Scientist: The target is a Costars domain-containing protein from Skeletonema marinoi: MIMSNSASIVNEVEERLNNEIEQLKKDIWRVGDPEKPQVAFGELFDDEQTQQHYEGLAATLKAAKKRGIVTYKSPILLKGAHDKVMVNLVDTSPQGESETTTNGVSSSKE

The starting binder is a nanobody, numbered sequentially along its chain: EVQLVESGGGLVQAGGSLRLFCAASGFTLRFDDVAWLRQAPGKRREWVALIEDDGELQYADSVKDRFTISRDNAKNTVSLQMNSLKPEDTAIYFCARLSSRGDQLWGQGTQVTVSS

In silico complex, binder last:
């Protein structure tokens, strides 16, 4: 049985996706609107730092959408055709794990 | 050499049916998202239908219940069955794929003309 090898490969893929999705939240805030977590797909795609963070941004966005972490009003994101589609980060909880400066202090308290 | 080639376009009367094919060469479509988009004269390219890598299907409201996208992994193709065609469906139809790595590829397009 090669179950353990298959499970190890799946775990590595899932961990990379998890890391990319956490980076995606940061990049949406960094590249997008400073007051709300949204950004046009083309702006996110064209950002030089973003290009270094993902193997394929559209695939990461698809995974994030399926997990309910982002929303966008297109079933598929194709560069050139969907550059104006807005990507929204869903985590709008007042106590979300945002690393923004809205609190102005480290999160060691609470 | 990696490419997508659309076929099956042509002239059809309103109310008729047409079937488009998107064939991949140089790679396997099996694990990719594949979409059909269309571009009418003077308009921007718009999404029509999507089949995801896991088999989930999505359709634009304007074609829902008239168009059916399907994948044939043995033939390495995706097809679009278009029924109850209207003159508004006249456009160049493109297939595009997005790989699991995020690489996109477009076909050359095939013309569909629906006469009244």
């Amino acid at each position: 049985m090669i179950m353990s090898n298959s499970a190890s490969i799946v775990n590595e893929v899932e961990e990379r996706l998890n890391n990319e999705i956490e980076q995606l939240k940061k990049d949406i805030w960094r590249v997008g609107d400073p007051e709300k977590p949204q950004v046009a797909f083309g702006e996110l795609f064209d950002d030089e730092q973003t290009q270094q963070h993902y193997e394929g941004l559209a695939a990461t966005l698809k995974a994030a959408k399926k997990r309910g972490i982002v929303t966008y009003k297109s079933p598929i994101l194709l560069k050139g055709a969907h550059d104006k589609v807005m990507v929204n980060l869903v985590d709008t909880s007042p106590q979300g794990e945002s690393e923004t400066t809205t609190n102005g202090v480290s999160s060691s308290k609470e | 050499e990696v490419q997508l080639v659309e076929s099956g376009g042509g002239l059809v009367q309103a109310g008729g049916s047409l079937r488009l094919f998107c064939a991949a060469s140089g790679f396997t479509l099996r694990f990719d998202d594949v979409a059909w988009l269309r571009q009418a004269p003077g308009k921007r390219r718009e999404w029509v239908a999507l089949i995801e890598d896991d088999g989930e299907l999505q359709y634009a409201d304007s074609v829902k219940d008239r168009f059916t996208i399907s994948r044939d992994n043995a033939k390495n193709t995706v097809s679009l069955q278009m029924n109850s065609l209207k003159p508004e469906d006249t456009a160049i139809y493109f297939c595009a794929r997005l790989s699991s790595r995020g690489d996109q590829l477009w076909g050359q397009g095939t013309q569909v003309t629906v006469s009244s």

Where does it sit?

Colleague: Against a helix bearing the target's Ala58, Lys62 and Lys66, the adjoining Glu55 and Gly56, and a loop running through Pro75, Ile76, Leu77, Leu78 and Lys79. The structures and binding effects are plausible, but all are computed, not measured.

Scientist: The binder's Asp33 in CDR1 and Asp53 in CDR2 form salt bridges with the target's Lys62. What happens to binding with D33N and D53E?

Colleague: It is predicted to weaken. Glu53 keeps its salt bridge, but Asn33 offers only a hydrogen bond. The lost charge may matter, though both changed together.

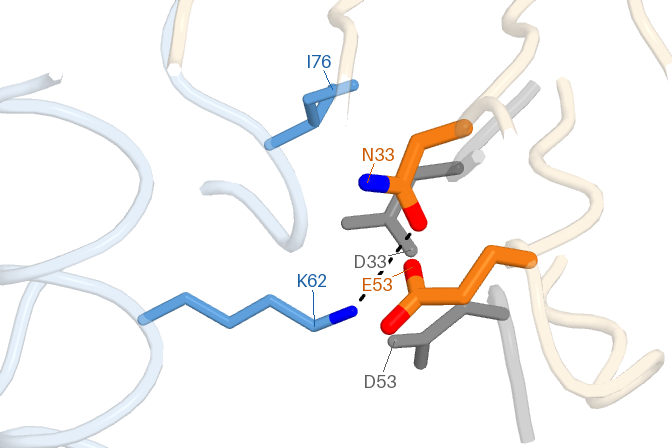
D33N and D53E near target Lys62 and Ile76, with old side chains gray, new ones orange and target residues blue. Only one of the repeated predictions is pictured each time, with dashes for its possible hydrogen bonds; a bond that most other predictions lack is treated as absent in the text.

Scientist: In CDR2, Glu52 pairs with the target's Lys62 and Lys66, while Glu56 has no steady partner. Leu98 in CDR3 rests on target Ala58 and Ile76. Is binding diminished with E52W, E56D and L98Q?

Colleague: No, the prediction improves, so this becomes the parent sequence. Trp52 lies against Lys62 and Pro75, Gln98 keeps Ala58, and Asp56 stays free. The binder's Gln104 and Trp106 gain hydrogen bonds to the target loop's backbone. A broad ring may suit the proline and lysine stem, but no substitution is isolated.

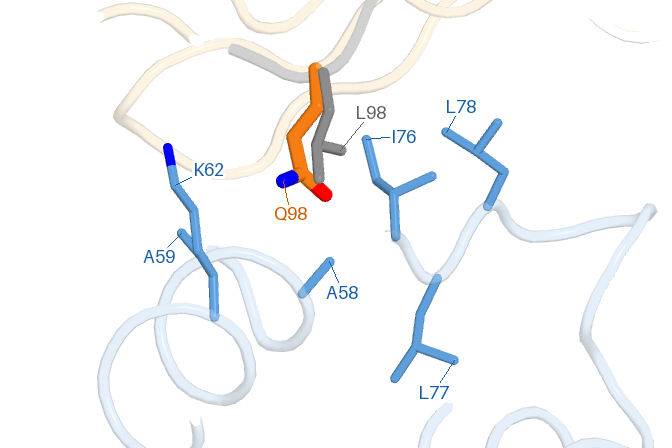
L98Q near target Ala58, Lys62, Ile76 and Leu78.

Scientist: Beyond those Trp52 contacts, CDR2's Gln58 grazes target Pro75, and CDR3's Gly102 grazes target Gly56, Ala58 and Ala59. What do W52E, Q58H and G102S do to the strength of the complex?

Colleague: They greatly weaken it in the model. Glu52 pairs with Lys62 and His58 meets Pro75, but Ser102 finds no steady partner. The pose shifts and the recently gained backbone bonds disappear, perhaps outweighing the salt bridge.

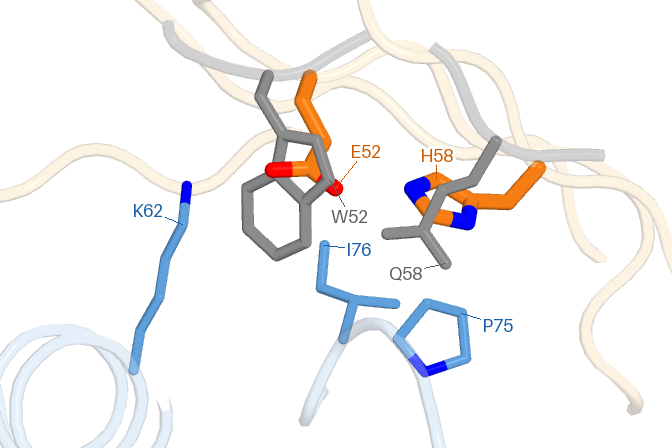
W52E and Q58H near target Lys62, Pro75 and Ile76.

Scientist: Our Asp56 is free and Gln58 skims target Pro75. CDR3's Gln104 touches target Leu78 and hydrogen-bonds to the Leu77 and Lys79 backbone. What happens with D56E, Q58H and Q104E?

Colleague: Predicted binding falls sharply. Glu56 stays free and His58 meets Pro75. Glu104 keeps the Lys79 bond but loses Leu77, and our Ala96 leaves Leu78. Contacts also appear elsewhere, so the size of the drop is hard to explain.

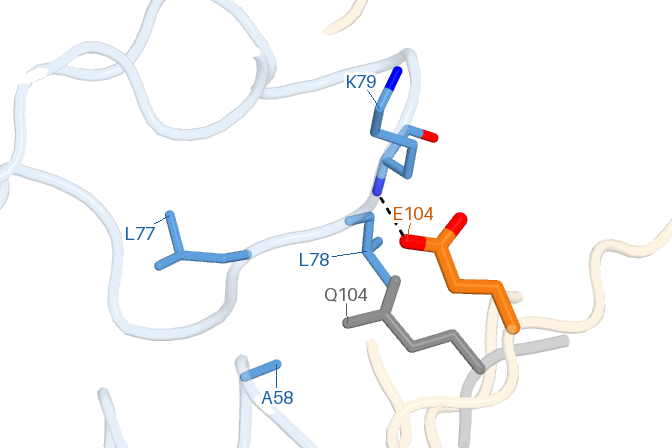
Q104E near target Leu77, Leu78 and Lys79.

Scientist: Is binding diminished with just Q58H and G102S, where the old residues only brush the target's Pro75 and helix start?

Colleague: Yes, severely, by prediction. No reliable pose emerges even with Trp52 present, and such faint original contacts don't explain why.

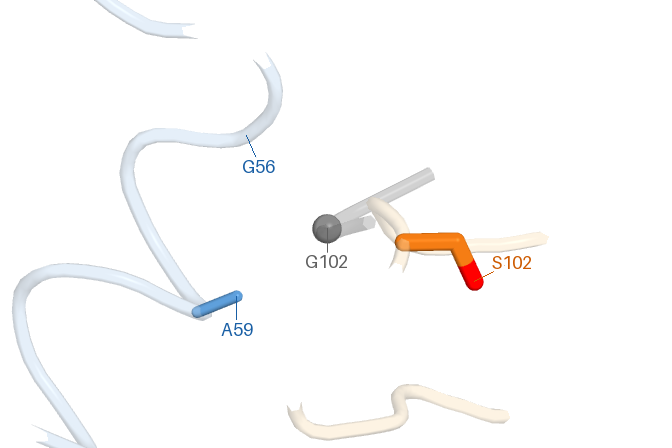
G102S near target Gly56 and Ala59.

Scientist: CDR2's Leu50 sits on target Pro75 and Ile76, Asp53 pairs with Lys62, and Gln98 touches Ala58. What do L50I, D53N and Q98I do to the complex?

Colleague: They are expected to weaken it badly, leaving no dependable pose. Losing a charge beside Lys62 could contribute, as could branching close to the backbone.

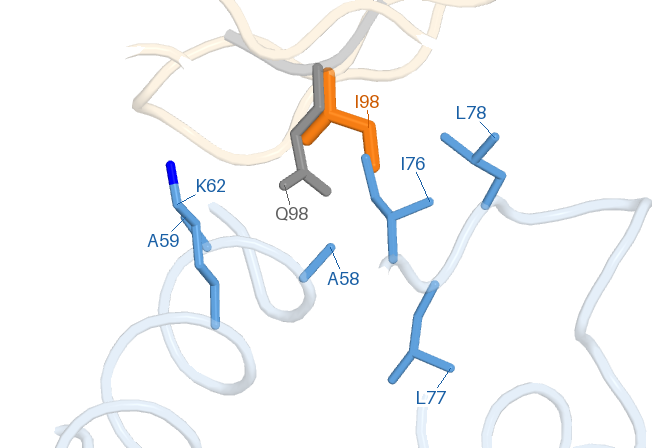
Q98I overlaid on the parent's pose, near target Ala58, Ile76 and Leu78.

Scientist: CDR3's Arg101 forms a salt bridge with target Glu55. What happens with L50Y, R101I and G102P, which also replace the leucine on Pro75 and Ile76 and the glycine by the helix?

Colleague: Computed binding gets much weaker, with no convincing placement. Tyrosine may crowd the target loop, and proline may constrain CDR3.

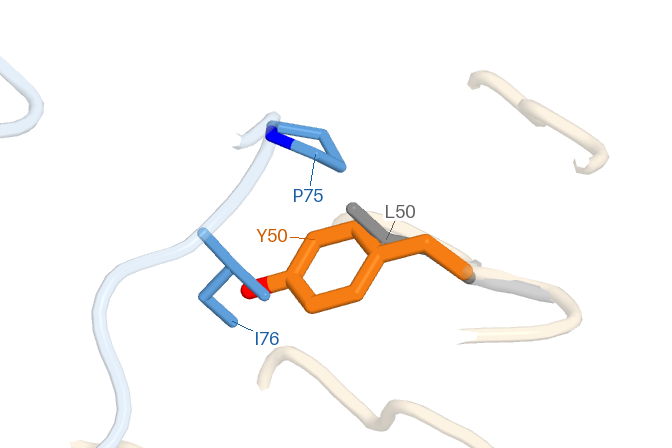
L50Y overlaid on the parent's pose, near target Pro75 and Ile76.

Scientist: Asp33 pairs with target Lys62, and Gly102 skims the helix. Is binding diminished with D33L and G102N?

Colleague: Yes, the prediction is far poorer and the pose uncertain. Leucine cannot balance lysine's charge, which may be part of the cost.

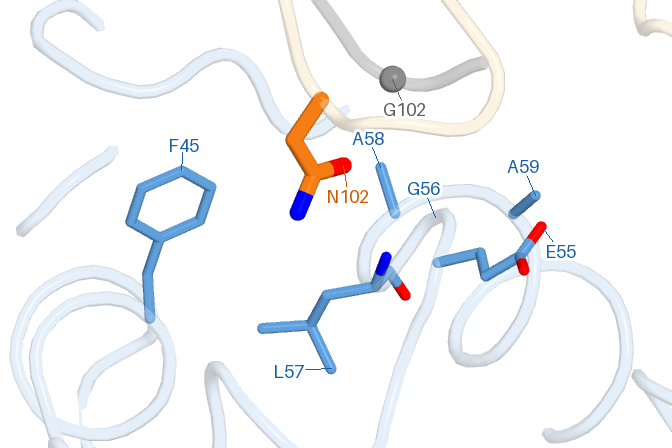
G102N near target Glu55, Gly56, Ala58 and Ala59.

Scientist: CDR3's Ala96 touches target Leu78, Arg101 pairs with Glu55, and Gly102 is by the helix. What do A96F, R101M and G102A do?

Colleague: They greatly weaken the modelled complex, which has no trustworthy pose. Phenylalanine might be too large beside Leu78, but the other changes could be responsible.

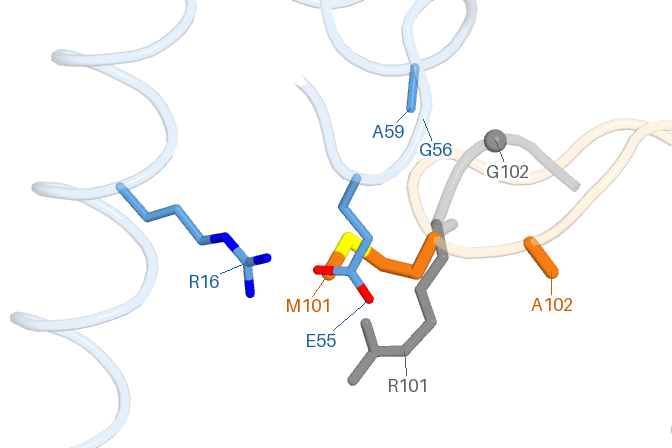
R101M and G102A overlaid on the parent's pose, near target Glu55, Gly56 and Ala59.

Scientist: What happens with D53P and R101P, replacing the partners of target Lys62 and Glu55?

Colleague: Binding is predicted to fall steeply, without a settled pose. Prolines remove both charges and may distort the CDR backbones.

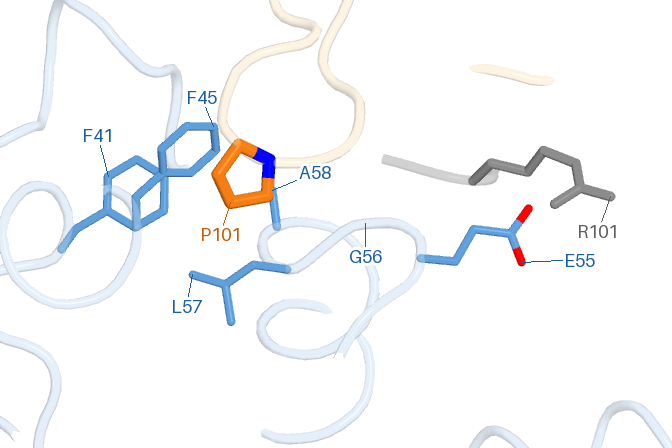
R101P overlaid on the parent's pose, near target Glu55, Gly56 and Ala58.

Scientist: Leu50 covers target Pro75 and Ile76, while Gln58 and Gly102 make only glancing contact. Is binding diminished with L50V, Q58H and G102S?

Colleague: No, it is predicted to be enhanced, making this the parent sequence. Val50 keeps both contacts, His58 meets Pro75, and Ser102 has no steady partner. Our Ala35 regains Ile76, while Trp52 and Gln98 hydrogen-bond to the Pro75 and Leu77 backbone, although Gln104 and Trp106 lose backbone bonds. Since Q58H and G102S fared poorly without it, L50V makes the difference here, perhaps by letting the target loop settle closer.

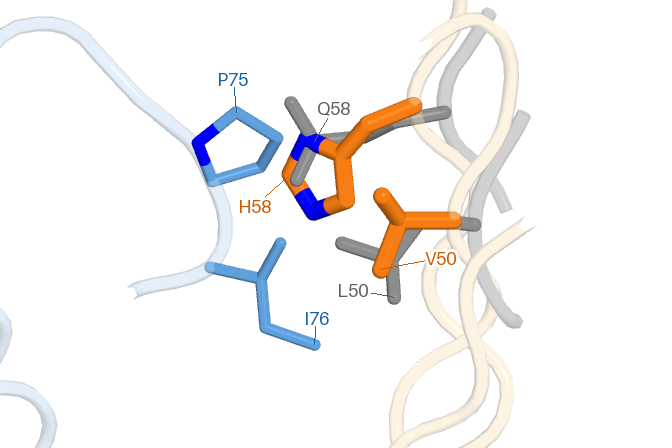
L50V and Q58H near target Pro75 and Ile76.

Scientist: In CDR3, Ala96 touches target Leu78, Arg97 grazes it, and Arg101 now lacks a steady partner. What do A96I, R97M and R101L do to the complex?

Colleague: Nothing notable in the prediction, so the parent stays. Ile96 keeps Leu78, Met97 is free, and Leu101 touches Glu55. Ser102 gains contacts while Gln98 and Trp106 lose some, which may cancel out.

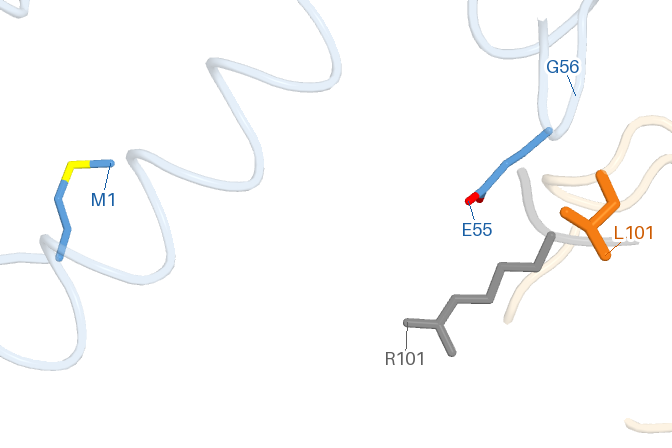
R101L near target Met1, Glu55 and Gly56.

Scientist: Val50 rests on target Pro75 and Ile76, CDR2's Asp54 pairs with Lys66, and Arg101 is free. What happens with V50W, D54Q and R101W?

Colleague: Expected binding drops greatly, and no pose is credible. Tryptophan probably overfills position 50, and glutamine gives up the charge facing Lys66.

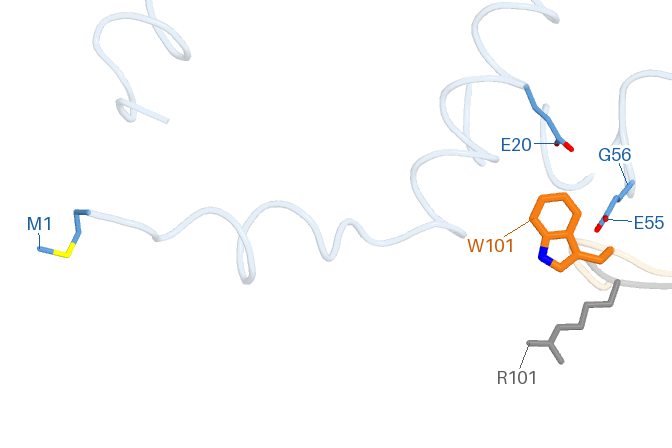
R101W near target Glu20, Glu55 and Gly56.

Scientist: Asp33 and Asp53 share target Lys62. Gln98 touches Ala58, Ile76 and Leu78 and bonds to Leu77's backbone. Is binding diminished with D33Y, D53E and Q98W?

Colleague: Yes, heavily in the model, with no firm placement. The rings may crowd the interface while displacing useful polar groups.

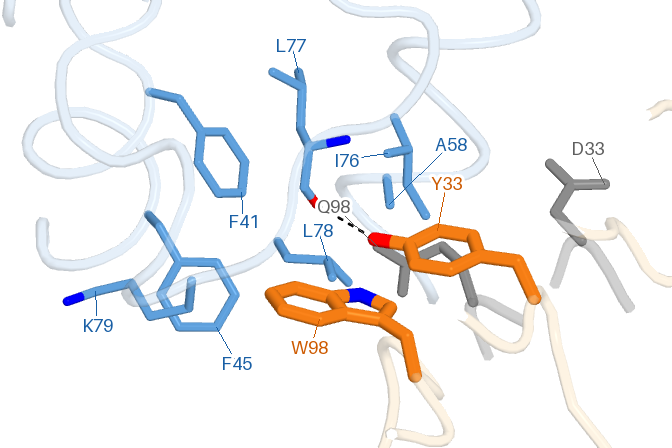
Q98W and D33Y near target Ala58, Ile76, Leu77 and Leu78.

Scientist: What do D33T and D53E do, changing only those Lys62 partners?

Colleague: They sharply weaken the predicted complex and leave its pose unresolved. Glu53 could form the salt bridge in an earlier design, so I suspect the loss of Asp33, without proof.

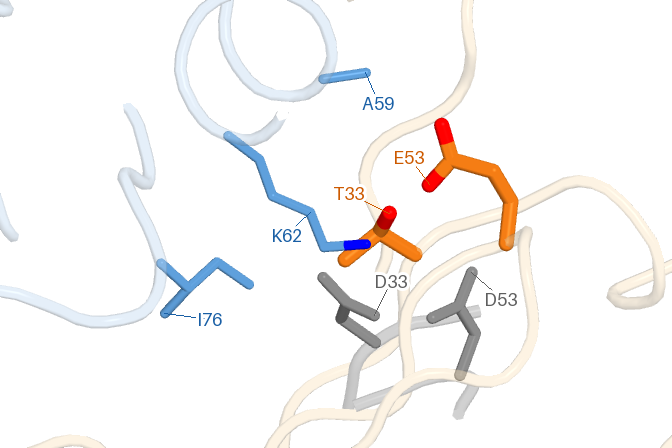
D33T and D53E near target Ala59, Lys62 and Ile76.

Scientist: Trp52 lies against both target lysines and bonds to Pro75's backbone. Asp54 pairs with Lys66, and CDR3's Ser100 brushes Glu55, Gly56 and Ala59. What happens with W52Q, D54V and S100N?

Colleague: Predicted binding gets far weaker. Gln52 keeps the backbone bond but not the lysine packing, Val54 has no steady contact, and Asn100 only grazes Ala59. Losing that hold on the lysines is the likely cost.

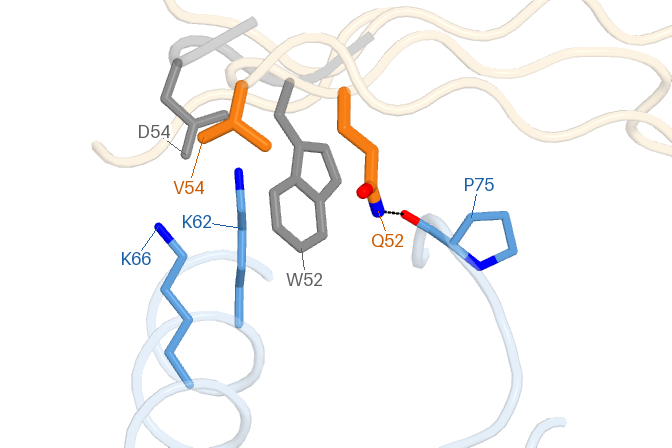
W52Q and D54V near target Lys62, Lys66 and Pro75.

Scientist: CDR3's Ser99 has no steady partner, while Gln104 touches target Leu78 and Lys79 and bonds to the latter's backbone. Is binding diminished with S99N and Q104V?

Colleague: No, it improves in the model, and this becomes the parent sequence. Asn99 stays free and Val104 keeps only Leu78. Ser102 now touches Gly56 and hydrogen-bonds to the Leu57 and Ala58 backbone, though Ala96 and Gln98 lose some packing. CDR3 may be settling onto the helix, through either substitution or both.

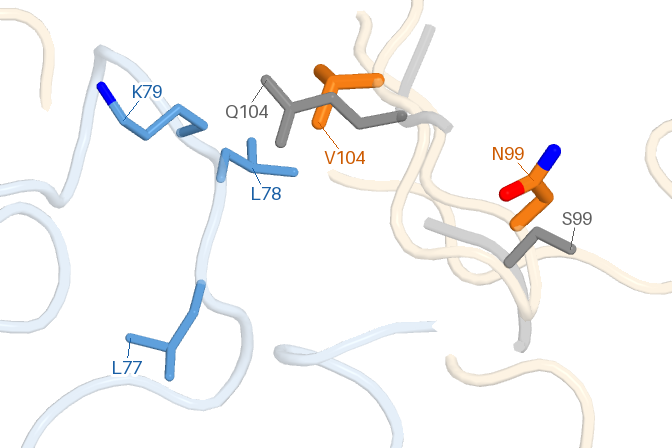
Q104V and S99N near target Leu77, Leu78 and Lys79.

Scientist: With Ser102 holding that backbone and Val104 on target Leu78, what do S102Y and V104Y do?

Colleague: They greatly weaken the computed complex. Tyr102 reaches target Phe45 and Gly56 but loses the backbone bonds, while Tyr104 touches Leu78 and Lys79. The extra surface apparently cannot replace serine's close polar fit.

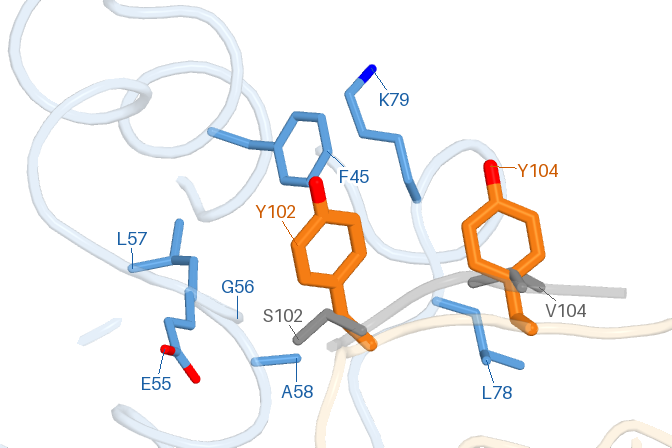
S102Y and V104Y near target Phe45, Gly56, Leu78 and Lys79.

Scientist: Which design is best overall?

Colleague: The one carrying L50V, E52W, E56D, Q58H, L98Q, S99N, G102S and Q104V. It is predicted to bind far better than the start, with a confidently modelled interface: EVQLVESGGGLVQAGGSLRLFCAASGFTLRFDDVAWLRQAPGKRREWVAVIWDDGDLHYADSVKDRFTISRDNAKNTVSLQMNSLKPEDTAIYFCARQNSRSDVLWGQGTQVTVSS

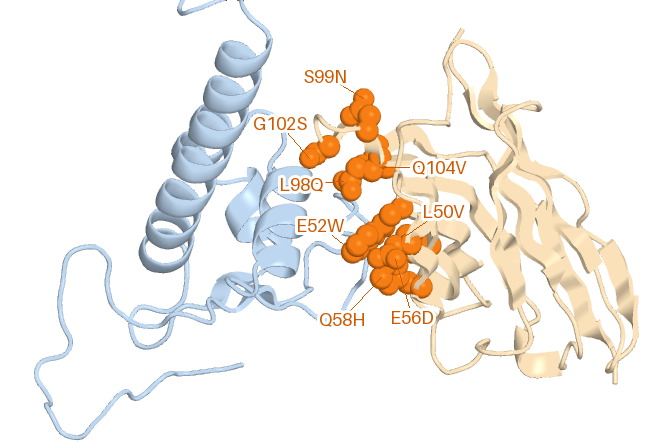
The final complex, with the target pale blue, the binder pale orange and changed side chains as orange spheres.

Scientist: So what does this target want?

Colleague: The predictions favor aspartates at binder positions 33, 53 and 54 facing target Lys62 and Lys66, with Trp52 against the lysine stems. The target's Pro75 and Ile76 suit a compact Val50, supported by Ala35, Trp47 and His58, while its Leu78 takes nonpolar contact from Leu37, Val104 and Trp106. The binder's Gln98 and Ser102 supply hydrogen bonds to exposed target backbone.

They disfavor designs that remove those acids or Trp52, add CDR prolines, or put bulky rings at 50, 96, 98 or 102, though these changes always came with others. Context matters too: His58 and Ser102 are favored together only once Val50 accompanies them.